The surface this nanobody covers on ferrous iron transport protein A, from Actinomycetota, is built from a helix and a neighboring strand. The helix presents positively charged arginines beside nonpolar side chains, while the strand offers a backbone edge for hydrogen bonding.

Target sequence: MGPRHGQGKHSAGRRNSEVVRLGDLKPGTTGTIQRLSCNRRLRRRLMNMGVVAGTPFEIERVAPLGDPVELKLKDFHLTLRNEEAGDIWVEVDDE

Starting nanobody: EVQLVESGGGLVQAGGSLRLSCVASGITEKPYDWAWYRQPPGNERDWVATIFPSVKMQADSVKGRFTVSRDNAKNTLYLQMNSLEPEDTATYYCWDDDNKIWGQGTLVTVSS

A model of the two together, with the target as the first chain:
């Protein structure tokens, strides 16, 4: 469901200025990966699993203190501690 | 020198549970990117789950049923397998991505 579903409210929401840290998101949030600034080993693993800019994600669960964050990517599930989640940058779907 | 030895496989009824272990020996650094794969009879080896110091990953097919964990003091990787299904029948392999070493495998057979 793209940003075009809502009339008028979506016209400004497609800009890169909405790139935020994955670790700041709440359960149920969806969007796309924009940049992986995590450590090199994790970045390489995610890229080898097909995670690139534009890859869809969904936040499945976040503990109240932000630890851990659980999300779905492609056809696998990822559980991250707050430090790593803060190093993944995403664009959130406007809804 | 680096060796990975899996254990804990066997025959189990559908719906049952097993805990696999993989002990690493001969290492100078603890495995960082450490994983479980499985090879069903007559098929290719498939990824199951991976663990980093503060990250876990798992395939959709085992989400909610399998849990990867590690005990660094024992240099051991675990796979807790619950709600087993016949489709989980495979030889399970431990993989150390840093050293590029496979274990010998442990056979899991799930009967219906």
């Amino acid at each position: 469901m793209g940003p075009r579903h809502g009339q008028g409210k979506h016209s400004a929401g497609r800009r890169n200025s909405e790139v935020v840290r994955l670790g700041d998101l709440k359960p149920g949030t969806t969007g796309t990966i924009q940049r992986l600034s995590c450590n090199r080993r994790l970045r390489r693993r995610l890229m080898n699993m097909g995670v690139v800019a534009g890859t869809p994600f969904e936040i499945e669960r976040v503990a109240p203190l932000g630890d851990p964050v659980e999300l779905k990517l492609k056809d696998f599930h990822l559980t991250l501690r707050n430090e790593e989640a803060g190093d993944i940058w995403v664009e959130v779907d406007d809804e | 020198e680096v060796q990975l030895v899996e254990s804990g496989g066997g025959l189990v009824q559908a719906g049952g549970s097993l805990r696999l272990s993989c002990v690493a020996s001969g290492i100078t650094e603890k495995p960082y990117d450490w994983a479980w794969y499985r090879q069903p009879p007559g098929n290719e080896r498939d990824w199951v789950a991976t663990i980093f110091p503060s990250v876990k990953m798992q395939a959709d097919s085992v989400k909610g049923r399998f849990t990867v964990s590690r005990d660094n003091a024992k240099n051991t990787l675990y796979l807790q397998m619950n709600s087993l299904e016949p489709e989980d029948t495979a030889t399970y392999y431990c993989w150390d991505d840093d050293n590029k070493i496979w274990g010998q495998g442990t056979l899991v057979t799930v009967s219906s």

All structures and binding effects here are computed predictions, not experimental measurements. Residues are numbered sequentially along each chain, without an antibody numbering scheme.

In the starting design, the binder's Ser54, Lys56, Gln58 and Asp60 pair backbone to backbone with the target's Arg81, Thr79, His77 and Asp75, respectively. On the helix, target Arg45 forms salt bridges with binder Asp33 and Asp97 and touches binder Phe52 and Met57. Most of these binder residues lie in the three recognition loops, CDR1 to CDR3.

Every change is made to the binder, and each mutant is built from and compared with the baseline, the best design so far.

## Mutant 1: positions 33 and 52

What does Asp33Thr/Phe52Tyr do, removing a charge from CDR1 and adding a hydroxyl to CDR2?

Result: The mutant is predicted to bind far worse. In the baseline, Asp33 pairs with target Arg45, and Phe52 rests against target Arg41, Leu42 and Arg45. The mutant cannot be placed reliably, so its contacts are unknown, and this pair alone cannot show which change is responsible.

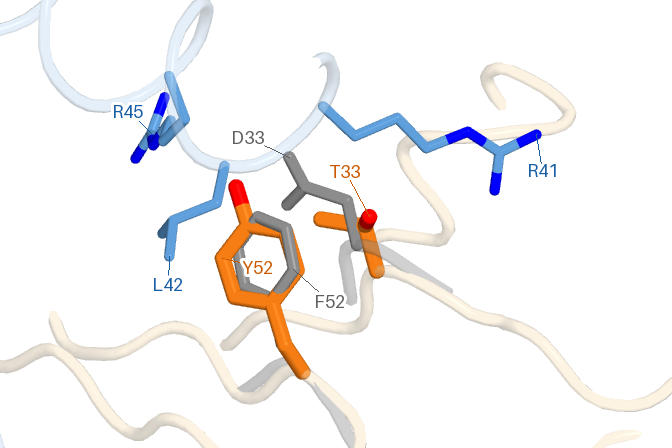
Asp33Thr/Phe52Tyr beside target Arg41, Leu42 and Arg45, with old side chains in gray, new ones in orange and target residues in blue. Dashes in these pictures mark polar contacts in a single prediction; a bond that most other predictions lack is treated as absent in the text.

## Mutant 2: position 57

How does Met57Tyr fare in CDR2?

Result: It is far less likely to bind, by the model. The flexible methionine lies against target Arg45 and Leu78, between helix and strand. No dependable binding arrangement emerges with tyrosine, perhaps because its rigid ring cannot fit that space.

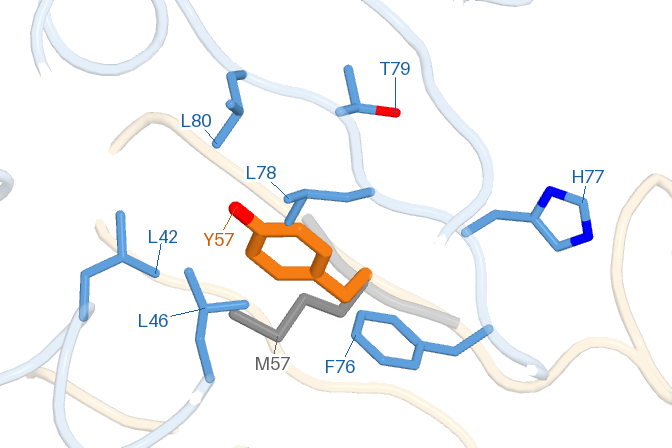
Met57Tyr, overlaid on the earlier design's pose, among target Leu42, Leu46, Phe76 and Leu78.

## Mutant 3: positions 56 and 97

What follows from Lys56Tyr/Asp97Thr, in CDR2 and CDR3?

Result: The pair is predicted to be very harmful. Tyr56 keeps the backbone hydrogen bond to target Thr79 and also leans against that residue, but Thr97 has no stable contact to replace the salt bridge to target Arg45.

Binder Asp33 loses its own bridge to that arginine, and binder Asp60 its backbone bond to target Asp75. New contacts, from binder Thr50 to target Arg45 and binder Met57 to target Leu46, do not compensate. Lost charge pairing is a plausible cause, though neither change is tested alone.

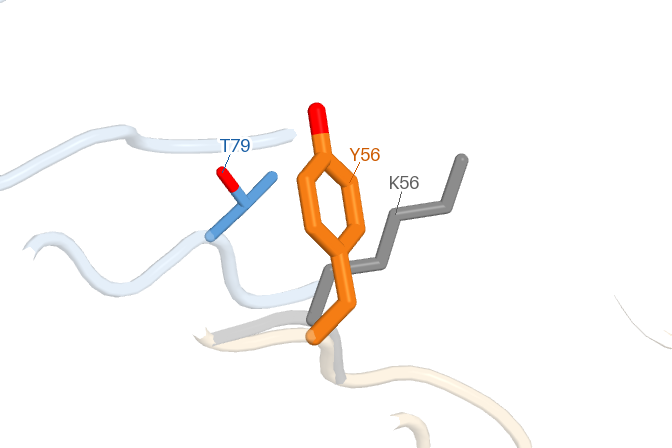
Lys56Tyr next to target Thr79.

## Mutant 4: position 32

What happens with Tyr32Pro in CDR1?

Result: The change is predicted to be harmless, and the baseline stays. Proline gives up the tyrosine's contact with target Arg41, but binder Asp33 now forms a salt bridge to that arginine. Binder Met57 also gains target Leu46, while binder Val55 loses target Glu84. These shifts may roughly cancel.

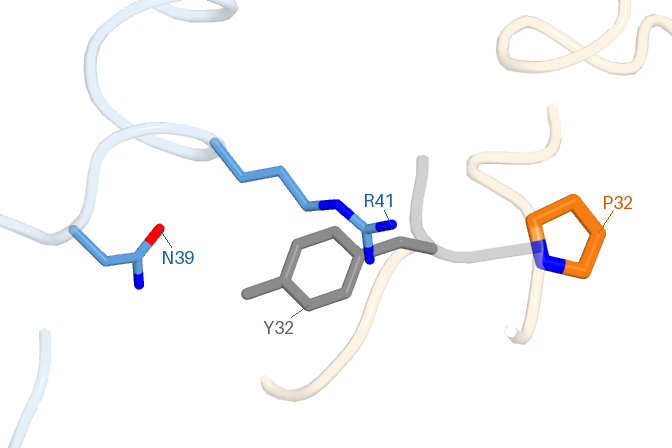
Tyr32Pro with target Asn39 and Arg41.

## Mutant 5: positions 57 and 98

How does the design respond to Met57Asn/Asp98Glu?

Result: Predicted binding is far worse, and the mutant's position on the target is uncertain. In the baseline, Asp98 in CDR3 only grazes target Arg41, whereas Met57 sits against target Arg45 and Leu78. A short, polar asparagine may be a poor substitute in that partly nonpolar space, but the two changes are not separated.

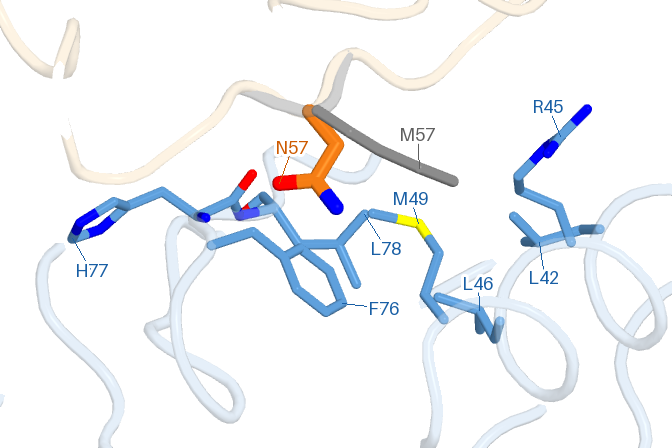
Met57Asn, overlaid on the earlier design's pose, near target Arg45, Met49, Phe76 and Leu78.

## Mutant 6: positions 32 and 97

What is the effect of Tyr32Arg/Asp97Leu?

Result: By the model, this mutant is much less likely to bind. It replaces a ring that touches target Arg41 and an acid that pairs with target Arg45, and yields no trustworthy complex. Both changes make the binder more positive, which probably suits an arginine-rich helix poorly.

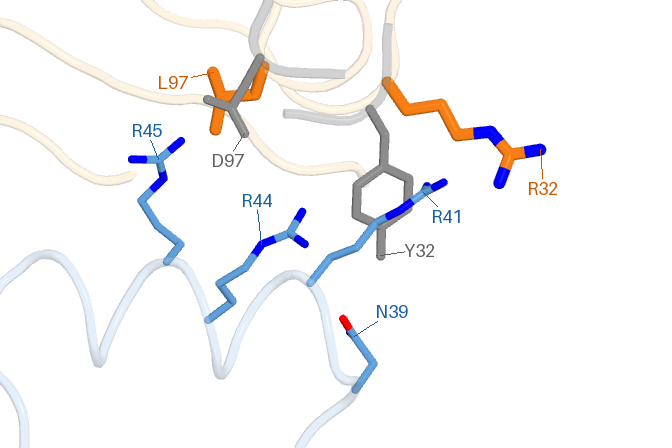
Tyr32Arg/Asp97Leu, overlaid on the earlier design's pose, with target Asn39, Arg41, Arg44 and Arg45.

## Mutant 7: positions 32 and 98

What comes of the two aromatic changes in Tyr32Trp/Asp98Tyr?

Result: The mutant is predicted to bind worse. Trp32 touches target Arg41 as tyrosine did, and Tyr98 makes fuller contact with that arginine than aspartate did. Elsewhere, binder Asp60 loses its backbone bond to target Asp75. That loss or the missing negative charge may outweigh the added packing.

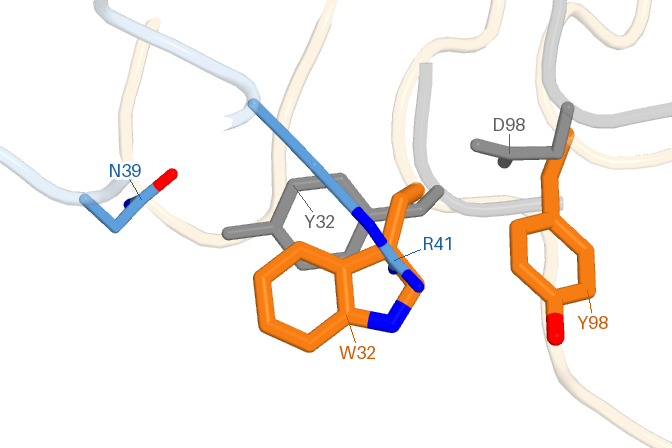
Tyr32Trp/Asp98Tyr beside target Asn39 and Arg41.

## Mutant 8: position 52

What does Phe52Tyr do on its own?

Result: It is predicted to be very harmful. Phenylalanine contacts target Arg41, Leu42 and Arg45, but tyrosine retains only the leucine. The site seems to have little tolerance for a polar hydroxyl at the ring's tip. This change could account for the first mutant's outcome, leaving the effect of Asp33Thr unknown.

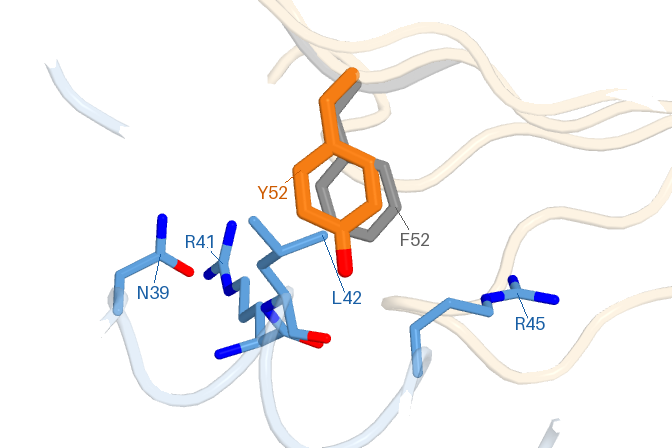
Phe52Tyr with target Asn39, Arg41, Leu42 and Arg45.

## Mutant 9: position 58

How does Gln58Ile, a polar-to-nonpolar change in CDR2, fare?

Result: It is predicted to bind better and becomes the baseline. Isoleucine keeps the backbone hydrogen bond to target His77 and adds packing against that histidine. Side chains that branch close to the backbone also favor an extended strand shape, which may support the pairing.

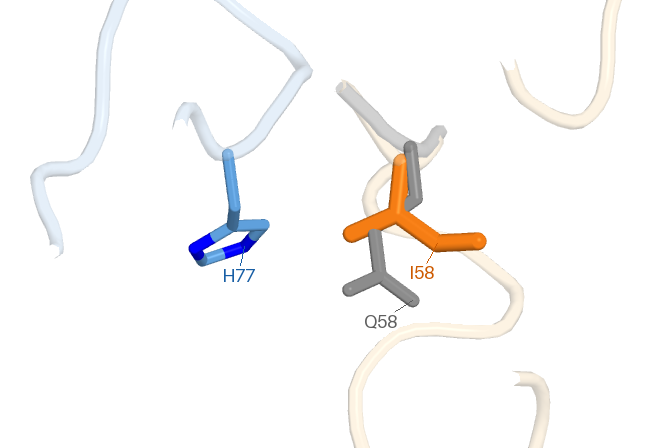
Gln58Ile next to target His77.

## Mutant 10: position 52

What happens when Phe52Arg exchanges a ring for a positive charge?

Result: The mutant is far less likely to bind, by the model, and cannot be positioned with any certainty. Phenylalanine sits among target Arg41, Leu42 and Arg45, where another arginine would probably meet repulsion and offer less nonpolar surface. Together with the tyrosine mutant, this suggests a preference for a plain hydrophobic ring.

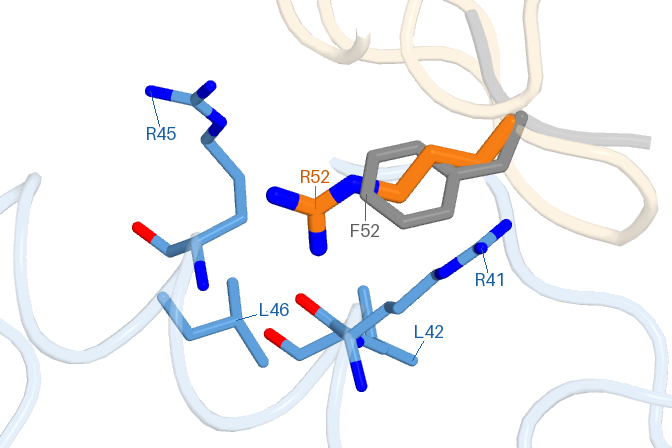
Phe52Arg, overlaid on the earlier design's pose, among target Arg41, Leu42, Arg45 and Leu46.

## Mutant 11: positions 32 and 58

Where does Tyr32Phe/Ile58Tyr take the design?

Result: It is predicted to bind much worse. Phe32 keeps contact with target Arg41 and adds target Asn39. Tyr58 retains the backbone bond to target His77 but loses isoleucine's packing there. Nearby, binder Met57 trades target Met49 for Leu46, and binder Val55 gains target Leu78. A bulky ring at 58 may disturb the fit along the strand, though neither change is isolated.

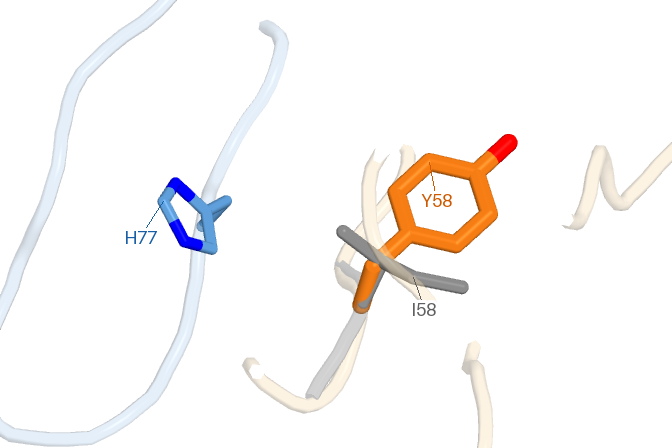
Ile58Tyr beside target His77.

## Mutant 12: position 54

What difference does Ser54Asn make in CDR2?

Result: The mutant is predicted to bind about as well, and is not kept. Both residues touch target Arg81 and bond to its backbone. Serine's hydrogen bond to target Glu84 gives way to simple packing by asparagine, apparently an even trade.

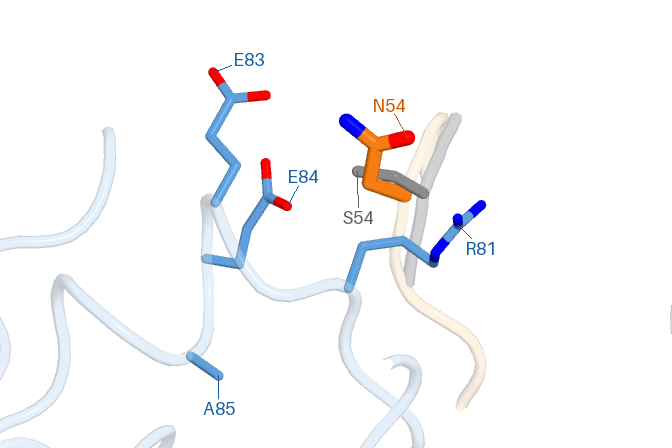
Ser54Asn with target Arg81, Glu83 and Glu84.

## Mutant 13: position 33

What does lengthening a CDR1 acid with Asp33Glu do?

Result: The change is predicted to be helpful and joins Gln58Ile in the baseline. Glutamate preserves the salt bridge to target Arg45. Farther away, binder Met57 gains contact with target Phe76, and binder Asp60 settles against target His77. The extra reach may let the charges stay paired while the rest of the binder seats more closely.

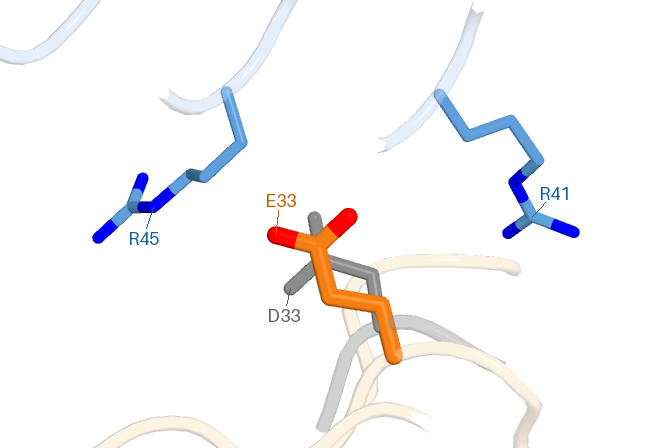
Asp33Glu near target Arg41 and Arg45.

## Mutant 14: position 55

How does Val55Lys play out in CDR2?

Result: Binding is predicted to be far worse, with no reliable placement for the mutant. Valine nestles against target Leu42, Leu80 and Glu84. Although lysine could in principle pair with that glutamate, its length and charge are probably hard to accommodate beside the leucines.

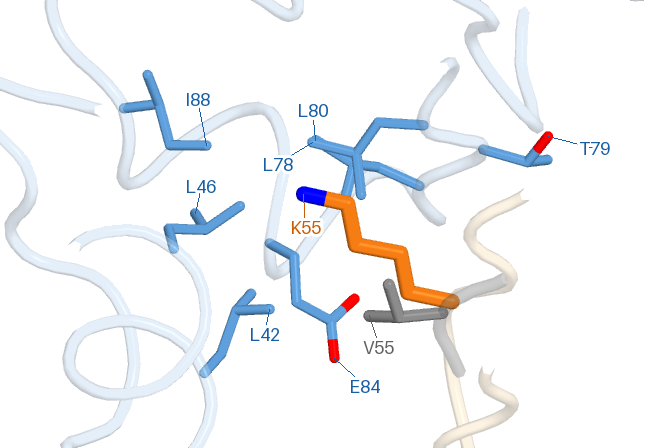
Val55Lys, overlaid on the earlier design's pose, among target Leu42, Leu78, Leu80 and Glu84.

## Mutant 15: position 59

What is the effect of Ala59Arg, at the end of CDR2?

Result: It is predicted to be harmless, and the baseline is unchanged. Alanine only brushes target Asp75 and Phe76, and arginine is similarly loose against those residues and target His77. Binder Ile58 loses its packing with that histidine at no clear cost, so this contact alone may not explain isoleucine's advantage.

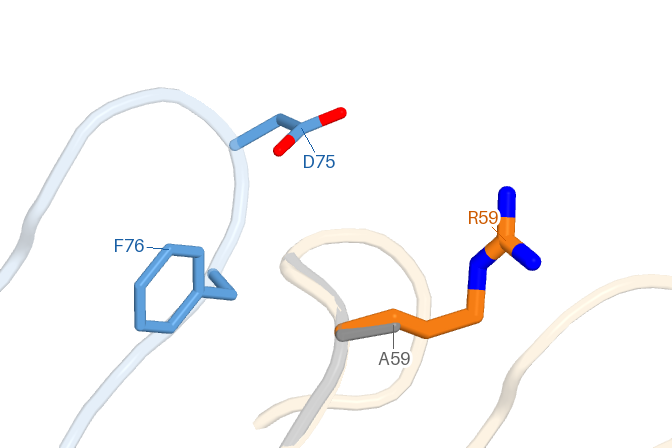
Ala59Arg with target Asp75 and Phe76.

## Mutant 16: position 98

What happens when Asp98Ser removes an acid from CDR3?

Result: The mutant is about as likely to bind, by the model, and aspartate stays. In the current baseline, Asp98 forms a salt bridge with target Arg41, which serine hardly reaches. That bridge appears dispensable, perhaps because water can readily satisfy the arginine instead.

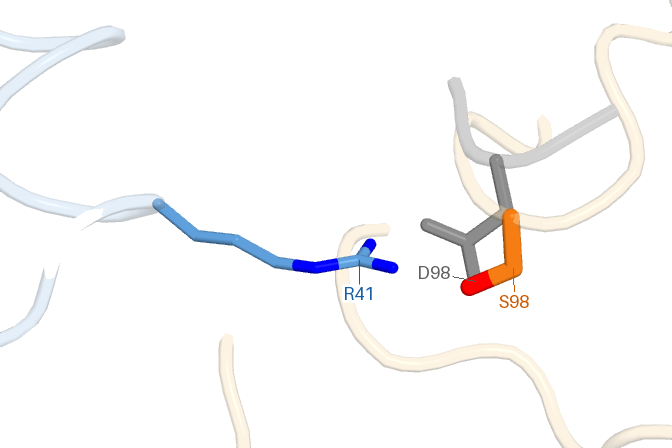
Asp98Ser next to target Arg41.

## Mutant 17: positions 54 and 55

How do the adjacent changes Ser54Asn/Val55Ala fare together?

Result: The mutant is predicted to bind better, and both changes are kept. Asn54 retains the backbone bond and packing with target Arg81 and adds target Glu83. Ala55 still touches target Leu42 but gives up Leu80 and Glu84.

Elsewhere, binder Tyr32 gains packing and a hydrogen bond with target Asn39, while binder Met57 loses target Leu78 and binder Asp60 loses its salt bridge to target Lys72. Ser54Asn alone is neutral on an earlier baseline, so the smaller alanine may allow a useful shift, but it is never tested separately.

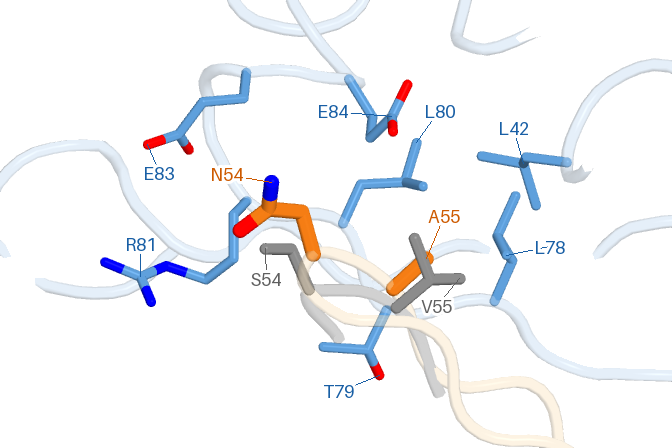
Ser54Asn/Val55Ala with target Leu42, Leu80, Arg81, Glu83 and Glu84.

## The resulting design

The best design overall carries Asp33Glu/Ser54Asn/Val55Ala/Gln58Ile. It is predicted to bind far better than the starting nanobody, and its interface is modelled with confidence.

Final sequence: EVQLVESGGGLVQAGGSLRLSCVASGITEKPYEWAWYRQPPGNERDWVATIFPNAKMIADSVKGRFTVSRDNAKNTLYLQMNSLEPEDTATYYCWDDDNKIWGQGTLVTVSS

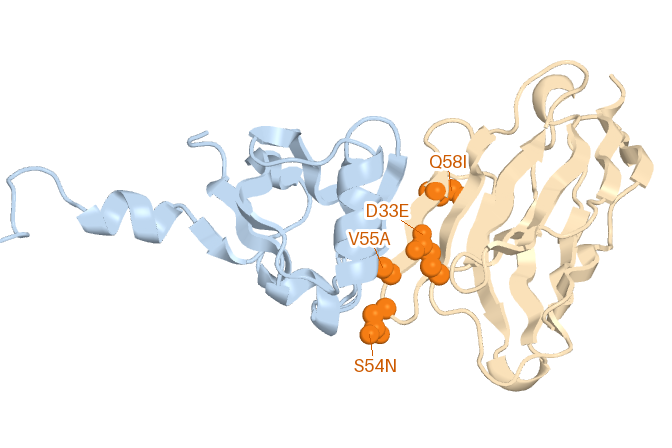
The whole final complex, with the target in pale blue, the binder in pale orange and side chains that differ from the start as orange spheres.

## What this target wants

Along the target's strand and adjoining loops, the predictions favor backbone pairing through binder positions 54, 56, 58 and 60, with branched, nonpolar isoleucine at 58. The framework contributes too: binder Trp47 covers target Met49 and Phe76, and binder Lys63 pairs with target Glu70.

Against the helix, they favor acids at binder positions 33 and 97 around target Arg45, with glutamate preferred at 33. In the final design, Asp97 also reaches target Arg44. The nonpolar center is best served by binder Phe52, flexible Met57 and a small residue at 55, with Ala55 beside Asn54 the best combination tried. Binder positions 32, 59 and 98 each tolerate the single change tested there.

The predictions argue against a hydroxyl or positive charge on the side chain at 52, lysine at 55 and tyrosine at 57. Removing the acid at 33 or 97, or introducing Asn57 or Tyr58, also looks risky, although that evidence comes only from paired changes.